# A nanobody against EOG090X0O5J

This site on EOG090X0O5J, a protein from Anomopoda, posed a problem of mixed chemistry. Its strands and loops placed arginines and lysines alongside glutamate, small polar side chains and aromatic rings, so a binder had to accommodate both charge and shape.

Target sequence: MLSLKTAIGLNSNLFRFAFSRQIFLSSRKQVDSEEPPIDANETATPITVGLEKTINSVTLLGRVGSNPVKRGSLEHPVVTFSLATHSNYSYPNGEVSQKTEWHRICVFKPYLRESVLKFTNKGQRLLVQGRIIYGEVKENEGNFRHTCSIVADDVISFKNGA

Starting nanobody: QVQLVESGGGLVQAGDSLRLSCAASGRTFSDYYMAWFRQAPGKEREFVAAIDEDGDDPYYADSVRGRFTISKDNAKNTVNLRMNSLKSEDTAIYYCAAGHIWGPDELRYRSEYDYWGQGTQVTVSS

A model of the two together, with the target as the first chain:
């Protein structure tokens, strides 16, 4: 029962925290009508001497957990869905079980948002290429939950249905 | 965009049963996890029960497991909470909530739910 019935939509609090991470990195919070910045590793020039190159790349192949939903504001839209992946897991007592991990997928690119909203459905097999970000969600006064999300750079569907 | 209206609350005695109902209006009720939370006087709102989009998998707080039953009817756009063996500590305002939940580990967090009803009072006298 590798059911994607635990399909999960993004709530408004995750939107705020995902966007807030970008805001925390810059006093200019012109956020979220565009995807988070691309790492400078790809196109360094001599004037970037002293900047450390990093890589943030995630590839997931799984099944869509819920129909995608539009979140955020008109100025800062995002489309979100969950993606389930599985692994077989061996416990110290010798038991083997299948574990499902639920990944939070955020789509900021305009054409990708529109494509995902129109064509991506719960249960569909999907490859997501993107990068990981971390945020916080305020649960109540003074209490925060840490969250982990994948910002999708590309989404590839498997169309043979069969 | 989703409006939620609870009904069925009231005053009962310890040991009684009560059935809460939550009627949803708006778009695509079947796309949401539905949940019940409650808030006792002087306490924070706490998770009671949730059920997945299809109505197949219920989840319960430990304090109510075995006594409460959640169900979801996507054809009628309702979610129900049948509460048996009520105790005085079950006295609270009960809220219906709807949200797109990322996975089973997150369904107990009030911050994961986007839409809320106004609540219905349940009072259990001892």
């Amino acid at each position: 029962m590798l059911s994607l019935k635990t399909a999960i939509g993004l709530n408004s609090n995750l939107f705020r925290f995902a966007f807030s991470r970008q805001i925390f990195l810059s006093s200019r919070k012109q956020v979220d009508s565009e995807e988070p910045p691309i790492d400078a590793n790809e196109t360094a020039t001599p004037i970037t001497v002293g900047l450390e190159k990093t890589i943030n790349s995630v590839t997931l192949l799984g099944r869509v957990g819920s129909n995608p939903v539009k979140r955020g504001s008109l100025e800062h839209p995002v489309v979100t869905f969950s993606l389930a992946t599985h692994s077989n897991y061996s416990y110290p007592n010798g038991e083997v079980s299948q574990k499902t991990e639920w990944h939070r997928i955020c789509v900021f690119k305009p054409y990708l948002r529109e494509s995902v909203l129109k064509f991506t459905n719960k249960g569909q097999r999907l490859l997501v290429q993107g990068r990981i970000i971390y945020g916080e969600v305020k649960e109540n006064e003074g209490n925060f939950r840490h969250t982990c999300s994948i910002v999708a750079d590309d989404v590839i569907s498997f169309k043979n249905g069969a | 965009q989703v409006q939620l209206v609870e009904s069925g609350g009231g005053l009962v005695q310890a040991g009684d049963s009560l059935r809460l109902s939550c009627a949803a209006s708006g778009r695509t009720f079947s796309d949401y996890y539905m949940a019940w939370f409650r808030q006792a006087p002087g306490k924070e709102r706490e998770f009671v029960a949730a059920i997945d989009e299809d109505g197949d998998d219920p989840y319960y707080a430990d304090s109510v497991r075995g006594r409460f039953t959640i169900s979801k009817d996507n054809a009628k756009n309702t979610v129900n909470l049948r509460m048996n063996s009520l105790k005085s500590e079950d006295t609270a305002i009960y809220y219906c909530a709807a949200g797109h939940i990322w996975g089973p580990d997150e369904l107990r967090y009030r911050s994961e739910y986007d839409y809320w009803g106004q609540g219905t009072q349940v009072t259990v006298s001892s």

All structures, and every verdict on whether a mutation helped binding, were computed rather than measured. Numbering is sequential along each chain and follows no antibody scheme.

Initially, the binder's CDR3 made most of the contacts, including salt bridges to target R71, R104 and R145, while CDR2 paired with target K122. Each variant was made from the current lead, at first the starting nanobody. Residues belong to the binder unless marked as the target's; both chains have a W102.

## Polar contacts in CDR3 and CDR2

The binder with S111E was predicted to be comparable to the current lead. Serine had hydrogen-bonded to target E139 and R145, whereas glutamate lay against target V137 and E139, bringing like charges together. The pose shifted, and R110 lost its backbone hydrogen bond to target E139. The contacts did not explain why this cost so little, and the mutation was not kept.

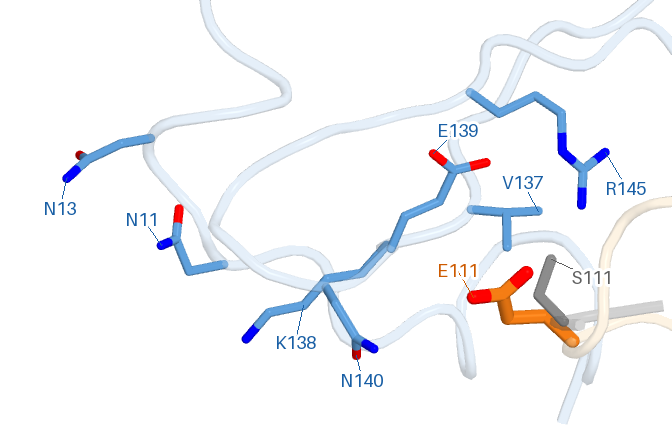
S111E near target V137, E139 and R145, with the old side chain gray, the new one orange and target residues blue. In every panel, a dashed line is a polar contact in that particular model; the text follows the consensus of the predictions, so the two can differ.

The modeled complex suggested that D54P left binding about unchanged from the current lead. The aspartate's salt bridge to target K122 gave way to a glancing proline contact as the pose shifted. Neighboring CDR2 acids may have made that bridge dispensable. D54 stayed.

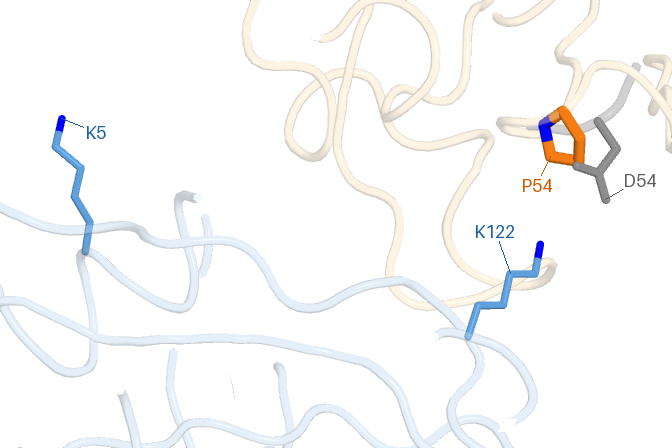
D54P shown with target K122.

## CDR3 and CDR2 across the target strands

Next to the current lead, the I101F variant was predicted to bind better. Isoleucine had made no steady contact, but in a shifted pose phenylalanine rested against target S66 and W102, with backbone hydrogen bonds to target S66 and S82. R110 and S111 also gained contacts with target E139. The larger ring probably reached surface that isoleucine could not, and this variant became the current lead.

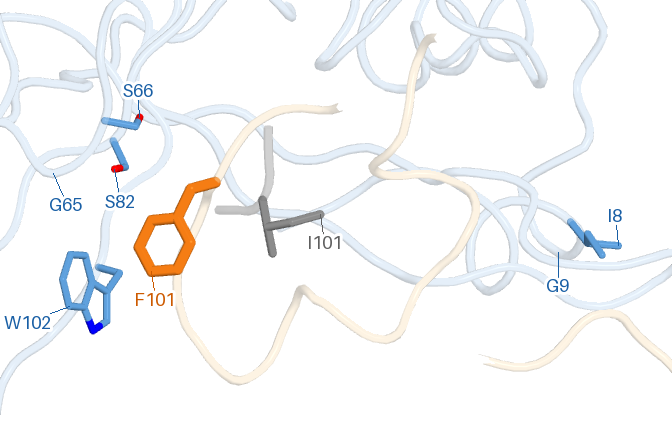
I101F shown with target S66, S82 and W102.

Y109D, compared with the current lead, was predicted to reduce affinity sharply. Tyrosine had packed against target E139 and R145. Aspartate formed a salt bridge with that arginine but sat close to the glutamate, to which R110 and S111 lost their backbone hydrogen bonds. Lost packing and charge repulsion apparently outweighed the new bridge.

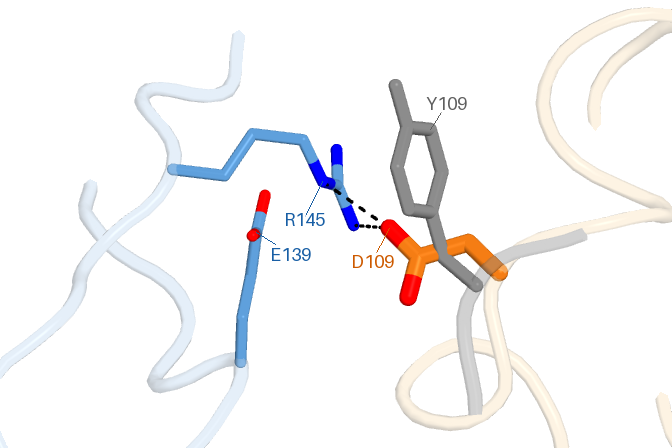
Y109D shown with target E139 and R145.

Checked in silico, E53W/G103F looked like a downgrade from the current lead. W53 traded a salt bridge with target K122 for packing on target G65 and K122. F103 pressed against target S82, W102, H103 and R104, where glycine had only grazed the tryptophan. The pose moved, D52 lost its bridge to target K122, and F101 changed partners. The added bulk may have displaced useful contacts, though neither mutation could be blamed alone.

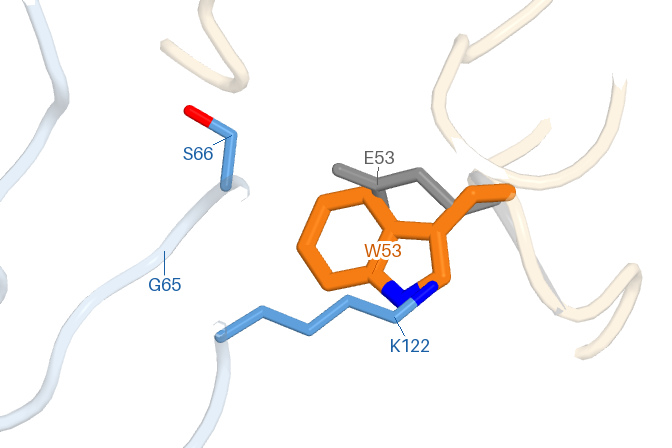
E53W near target G65, S66 and K122, with the old binder laid onto the new pose.

## CDR3 at target E139 and R145

The binder with Y109E was a weaker predicted hit than the current lead. Like aspartate, glutamate bridged to target R145, put negative charge beside target E139 and cost R110 and S111 their backbone hydrogen bonds. The longer side chain still packed on target R145, which may explain the smaller penalty.

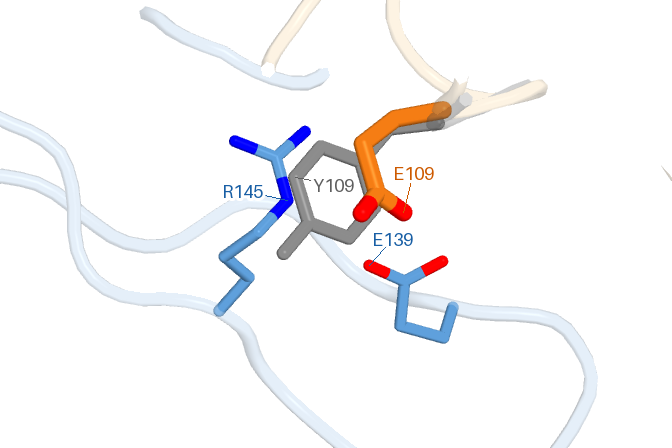
Y109E shown with target E139 and R145.

Modeling suggested that E112Y loosened binding relative to the current lead. Salt bridges to target R104 and R145 became hydrogen bonds, with packing on the latter and a shifted pose. A neutral hydroxyl was probably a poor substitute for a carboxylate between these arginines.

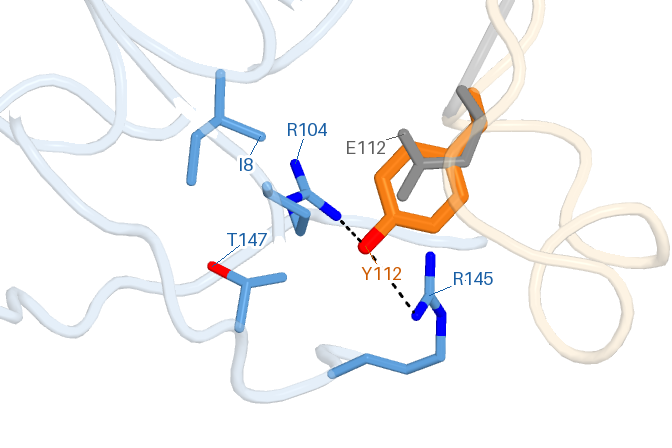
E112Y shown with target R104, R145 and T147.

Against the current lead, the D31K/S111H variant was expected to bind worse. In CDR1, D31 had hydrogen-bonded to target N67, while lysine found no steady partner. H111 packed on target V137 and E139 and bonded to the backbone of target K138 and E139, but lacked serine's bond to target R145. R110 also lost hold of target E139. Either mutation could have been responsible.

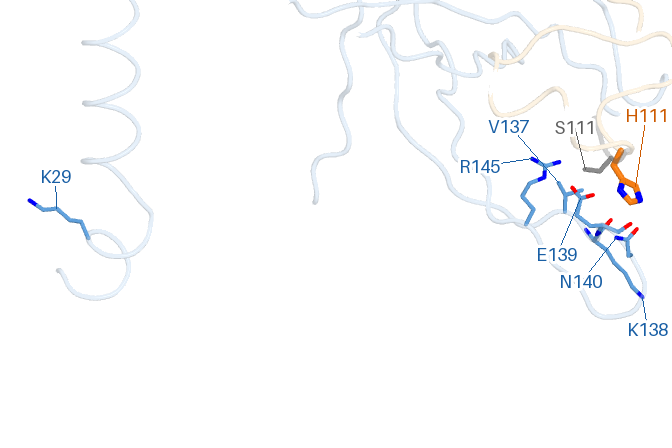
S111H shown with target V137, K138, E139 and R145.

S111P was predicted to reduce affinity greatly compared with the current lead. Proline touched only target V137, giving up serine's hydrogen bonds to target E139 and R145, and R110 disengaged from target E139. Proline has neither a hydroxyl nor a backbone NH, and its rigid ring may also have distorted this stretch.

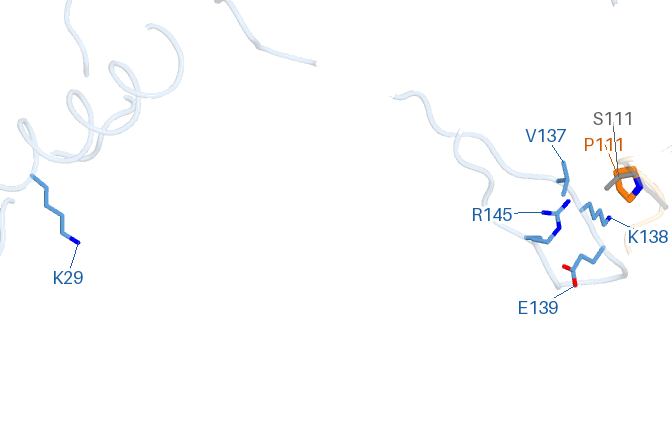
S111P shown with target V137, E139 and R145.

In silico, S111M looked like a large step down from the current lead. The complex could not be modeled reliably, so no new contacts could be set against serine's hydrogen bonds. A long nonpolar side chain may suit this polar spot poorly, but that remained conjecture.

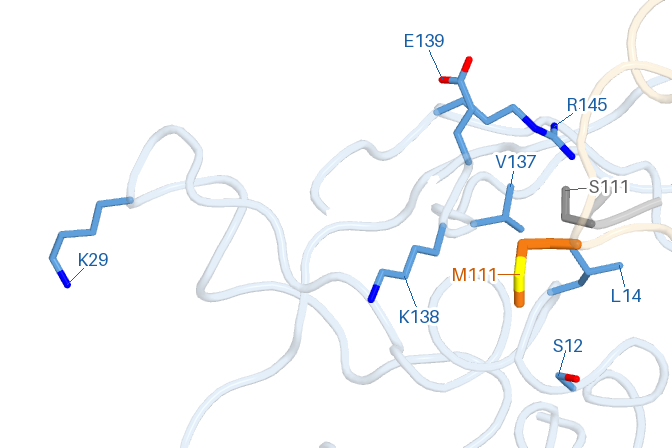
S111M shown with target V137, K138, E139 and R145.

## The CDR3 aromatics near target S82

As a result of F101K, computed affinity fell below that of the current lead. Lysine kept the backbone hydrogen bond to target S66 and contact with target W102, but lost the packing on target S66 and the bond to target S82. D52 also lost its bridge to target K122. A flexible, charged chain seemed to cover this patch less well than a flat ring.

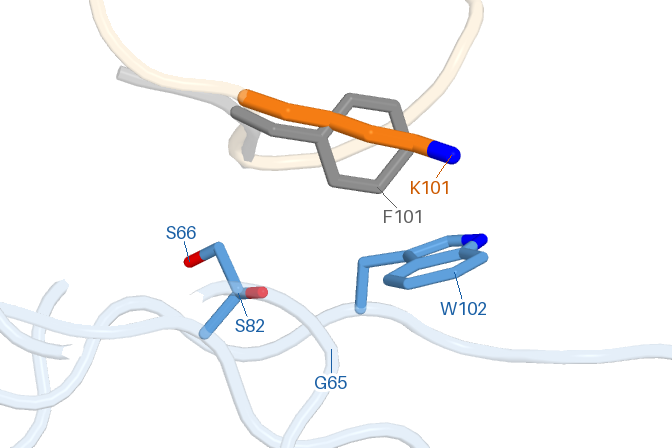
F101K shown with target S66, S82 and W102.

The binder with W102L was modeled as roughly equal to the current lead. In a shifted pose, leucine retained packing on target F81, S82 and R104 but not T80, suggesting that a smaller hydrophobic group could do most of the indole's work. The current lead still carried only I101F.

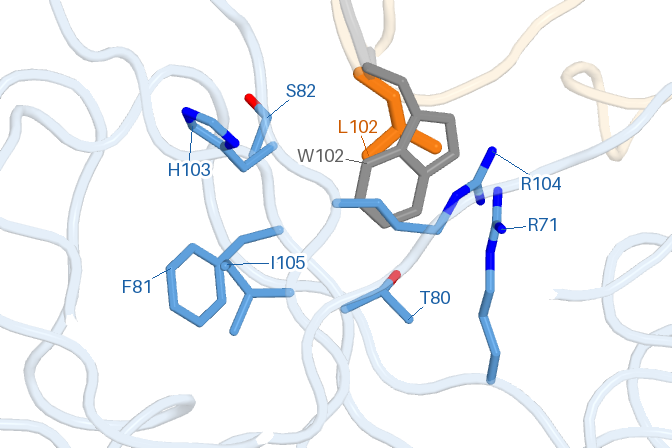
Binder W102L shown with target T80, F81, S82 and R104.

## Around target N67 and R71

Next to the current lead, the E53Q/Y113W variant was predicted to bind far better. Position 53 gave up its bridge to target K122, and glutamine instead packed on target N67 and hydrogen-bonded to its backbone. As the pose shifted, D57 paired with target K122, D31 met target V69 and Y33 met target S66, although F101 lost its bond to target S66 and R110 its packing on target E139. Position 113 made no steady contact before or after, but an indirect effect was possible, so the credit could not be divided. Both mutations were carried forward.

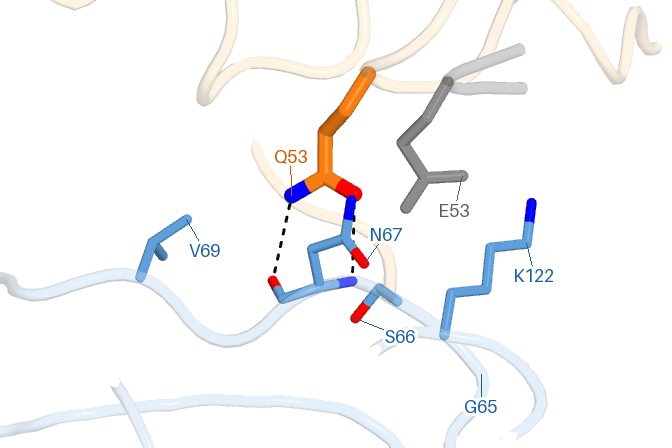
E53Q shown with target S66, N67, V69 and K122.

H100P, compared with the current lead, was predicted to enhance affinity. Both side chains lay against target R71, but the pose shifted, with Y32 gaining contact with target V69, S111 with target V137, and F101 forming a backbone hydrogen bond to target S82. Proline may have held CDR3 in a better-fitting shape. It joined the current lead.

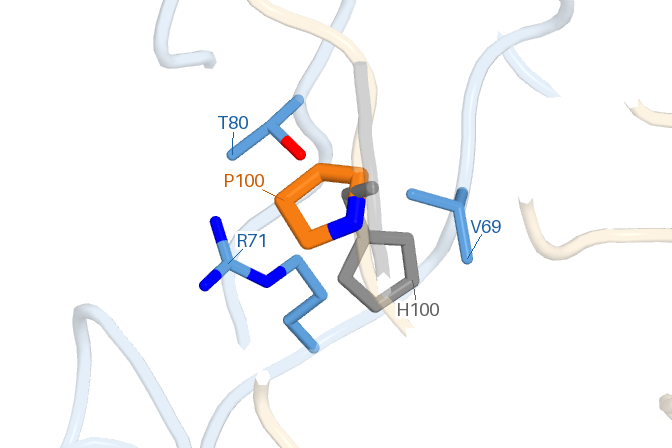
H100P shown with target V69, R71 and T80.

Checked computationally, D114S looked like a downgrade from the current lead. Aspartate had formed a salt bridge with target R71, which serine scarcely reached. The missing charge pair was the likely cause, and D114 was retained.

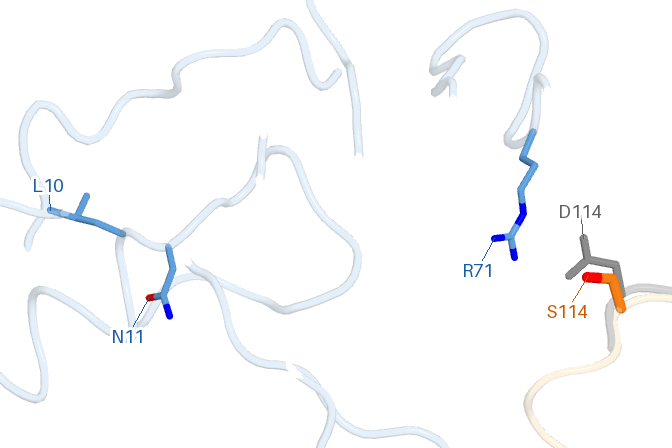
D114S shown with target R71.

## CDR3 at target W102 and E139

With G103K/Y109E, predicted affinity dropped far below that of the current lead. K103 packed on target W102, which glycine had only brushed. E109 kept contact with target R145 but replaced tyrosine's packing on target E139 with a like-charge approach, and R110 lost its backbone bond there. The backbone bond to target S82 passed from F101 to binder W102, which stopped packing on that serine. Y109E had been unfavorable alone in an earlier lead, but the share due to G103K was unresolved.

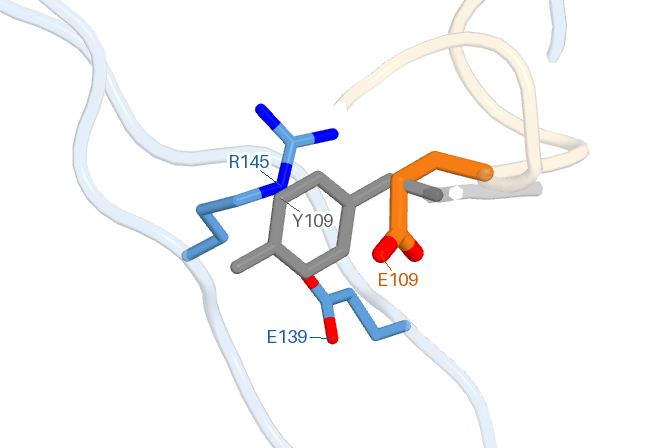
Y109E from the double variant, shown with target E139 and R145.

## The whole interface

The best design carried E53Q/H100P/I101F/Y113W. It was predicted to bind far better than the starting nanobody, with a confidently modeled interface.

Final sequence: QVQLVESGGGLVQAGDSLRLSCAASGRTFSDYYMAWFRQAPGKEREFVAAIDQDGDDPYYADSVRGRFTISKDNAKNTVNLRMNSLKSEDTAIYYCAAGPFWGPDELRYRSEWDYWGQGTQVTVSS

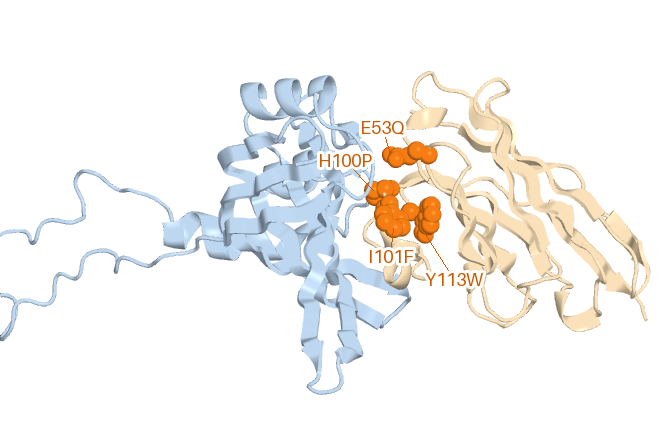
The final complex, with the target pale blue, the binder pale orange and side chains that differ from the start as orange spheres.

The predictions favored a CDR3 that combined hydrophobic packing with well-placed acids. Packing came from proline at 100, phenylalanine at 101 against target S66 and W102, and tryptophan or leucine at 102. Acids at 112 and 114 suited target R104, R145 and R71, joined by the untested E106. Beside target E139, tyrosine at 109 and serine at 111 were never bettered. In CDR2, the favored arrangement had glutamine at 53, tested only together with W113, facing target N67 while D52 and D57 paired with target K122.

The predictions argued against acids at 109, proline or methionine at 111, lysine at 101, loss of charge at 112 or 114, and bulky aromatics at 53 and 103 together. Negative charge was favored where it faced the target's basic residues while staying clear of target E139.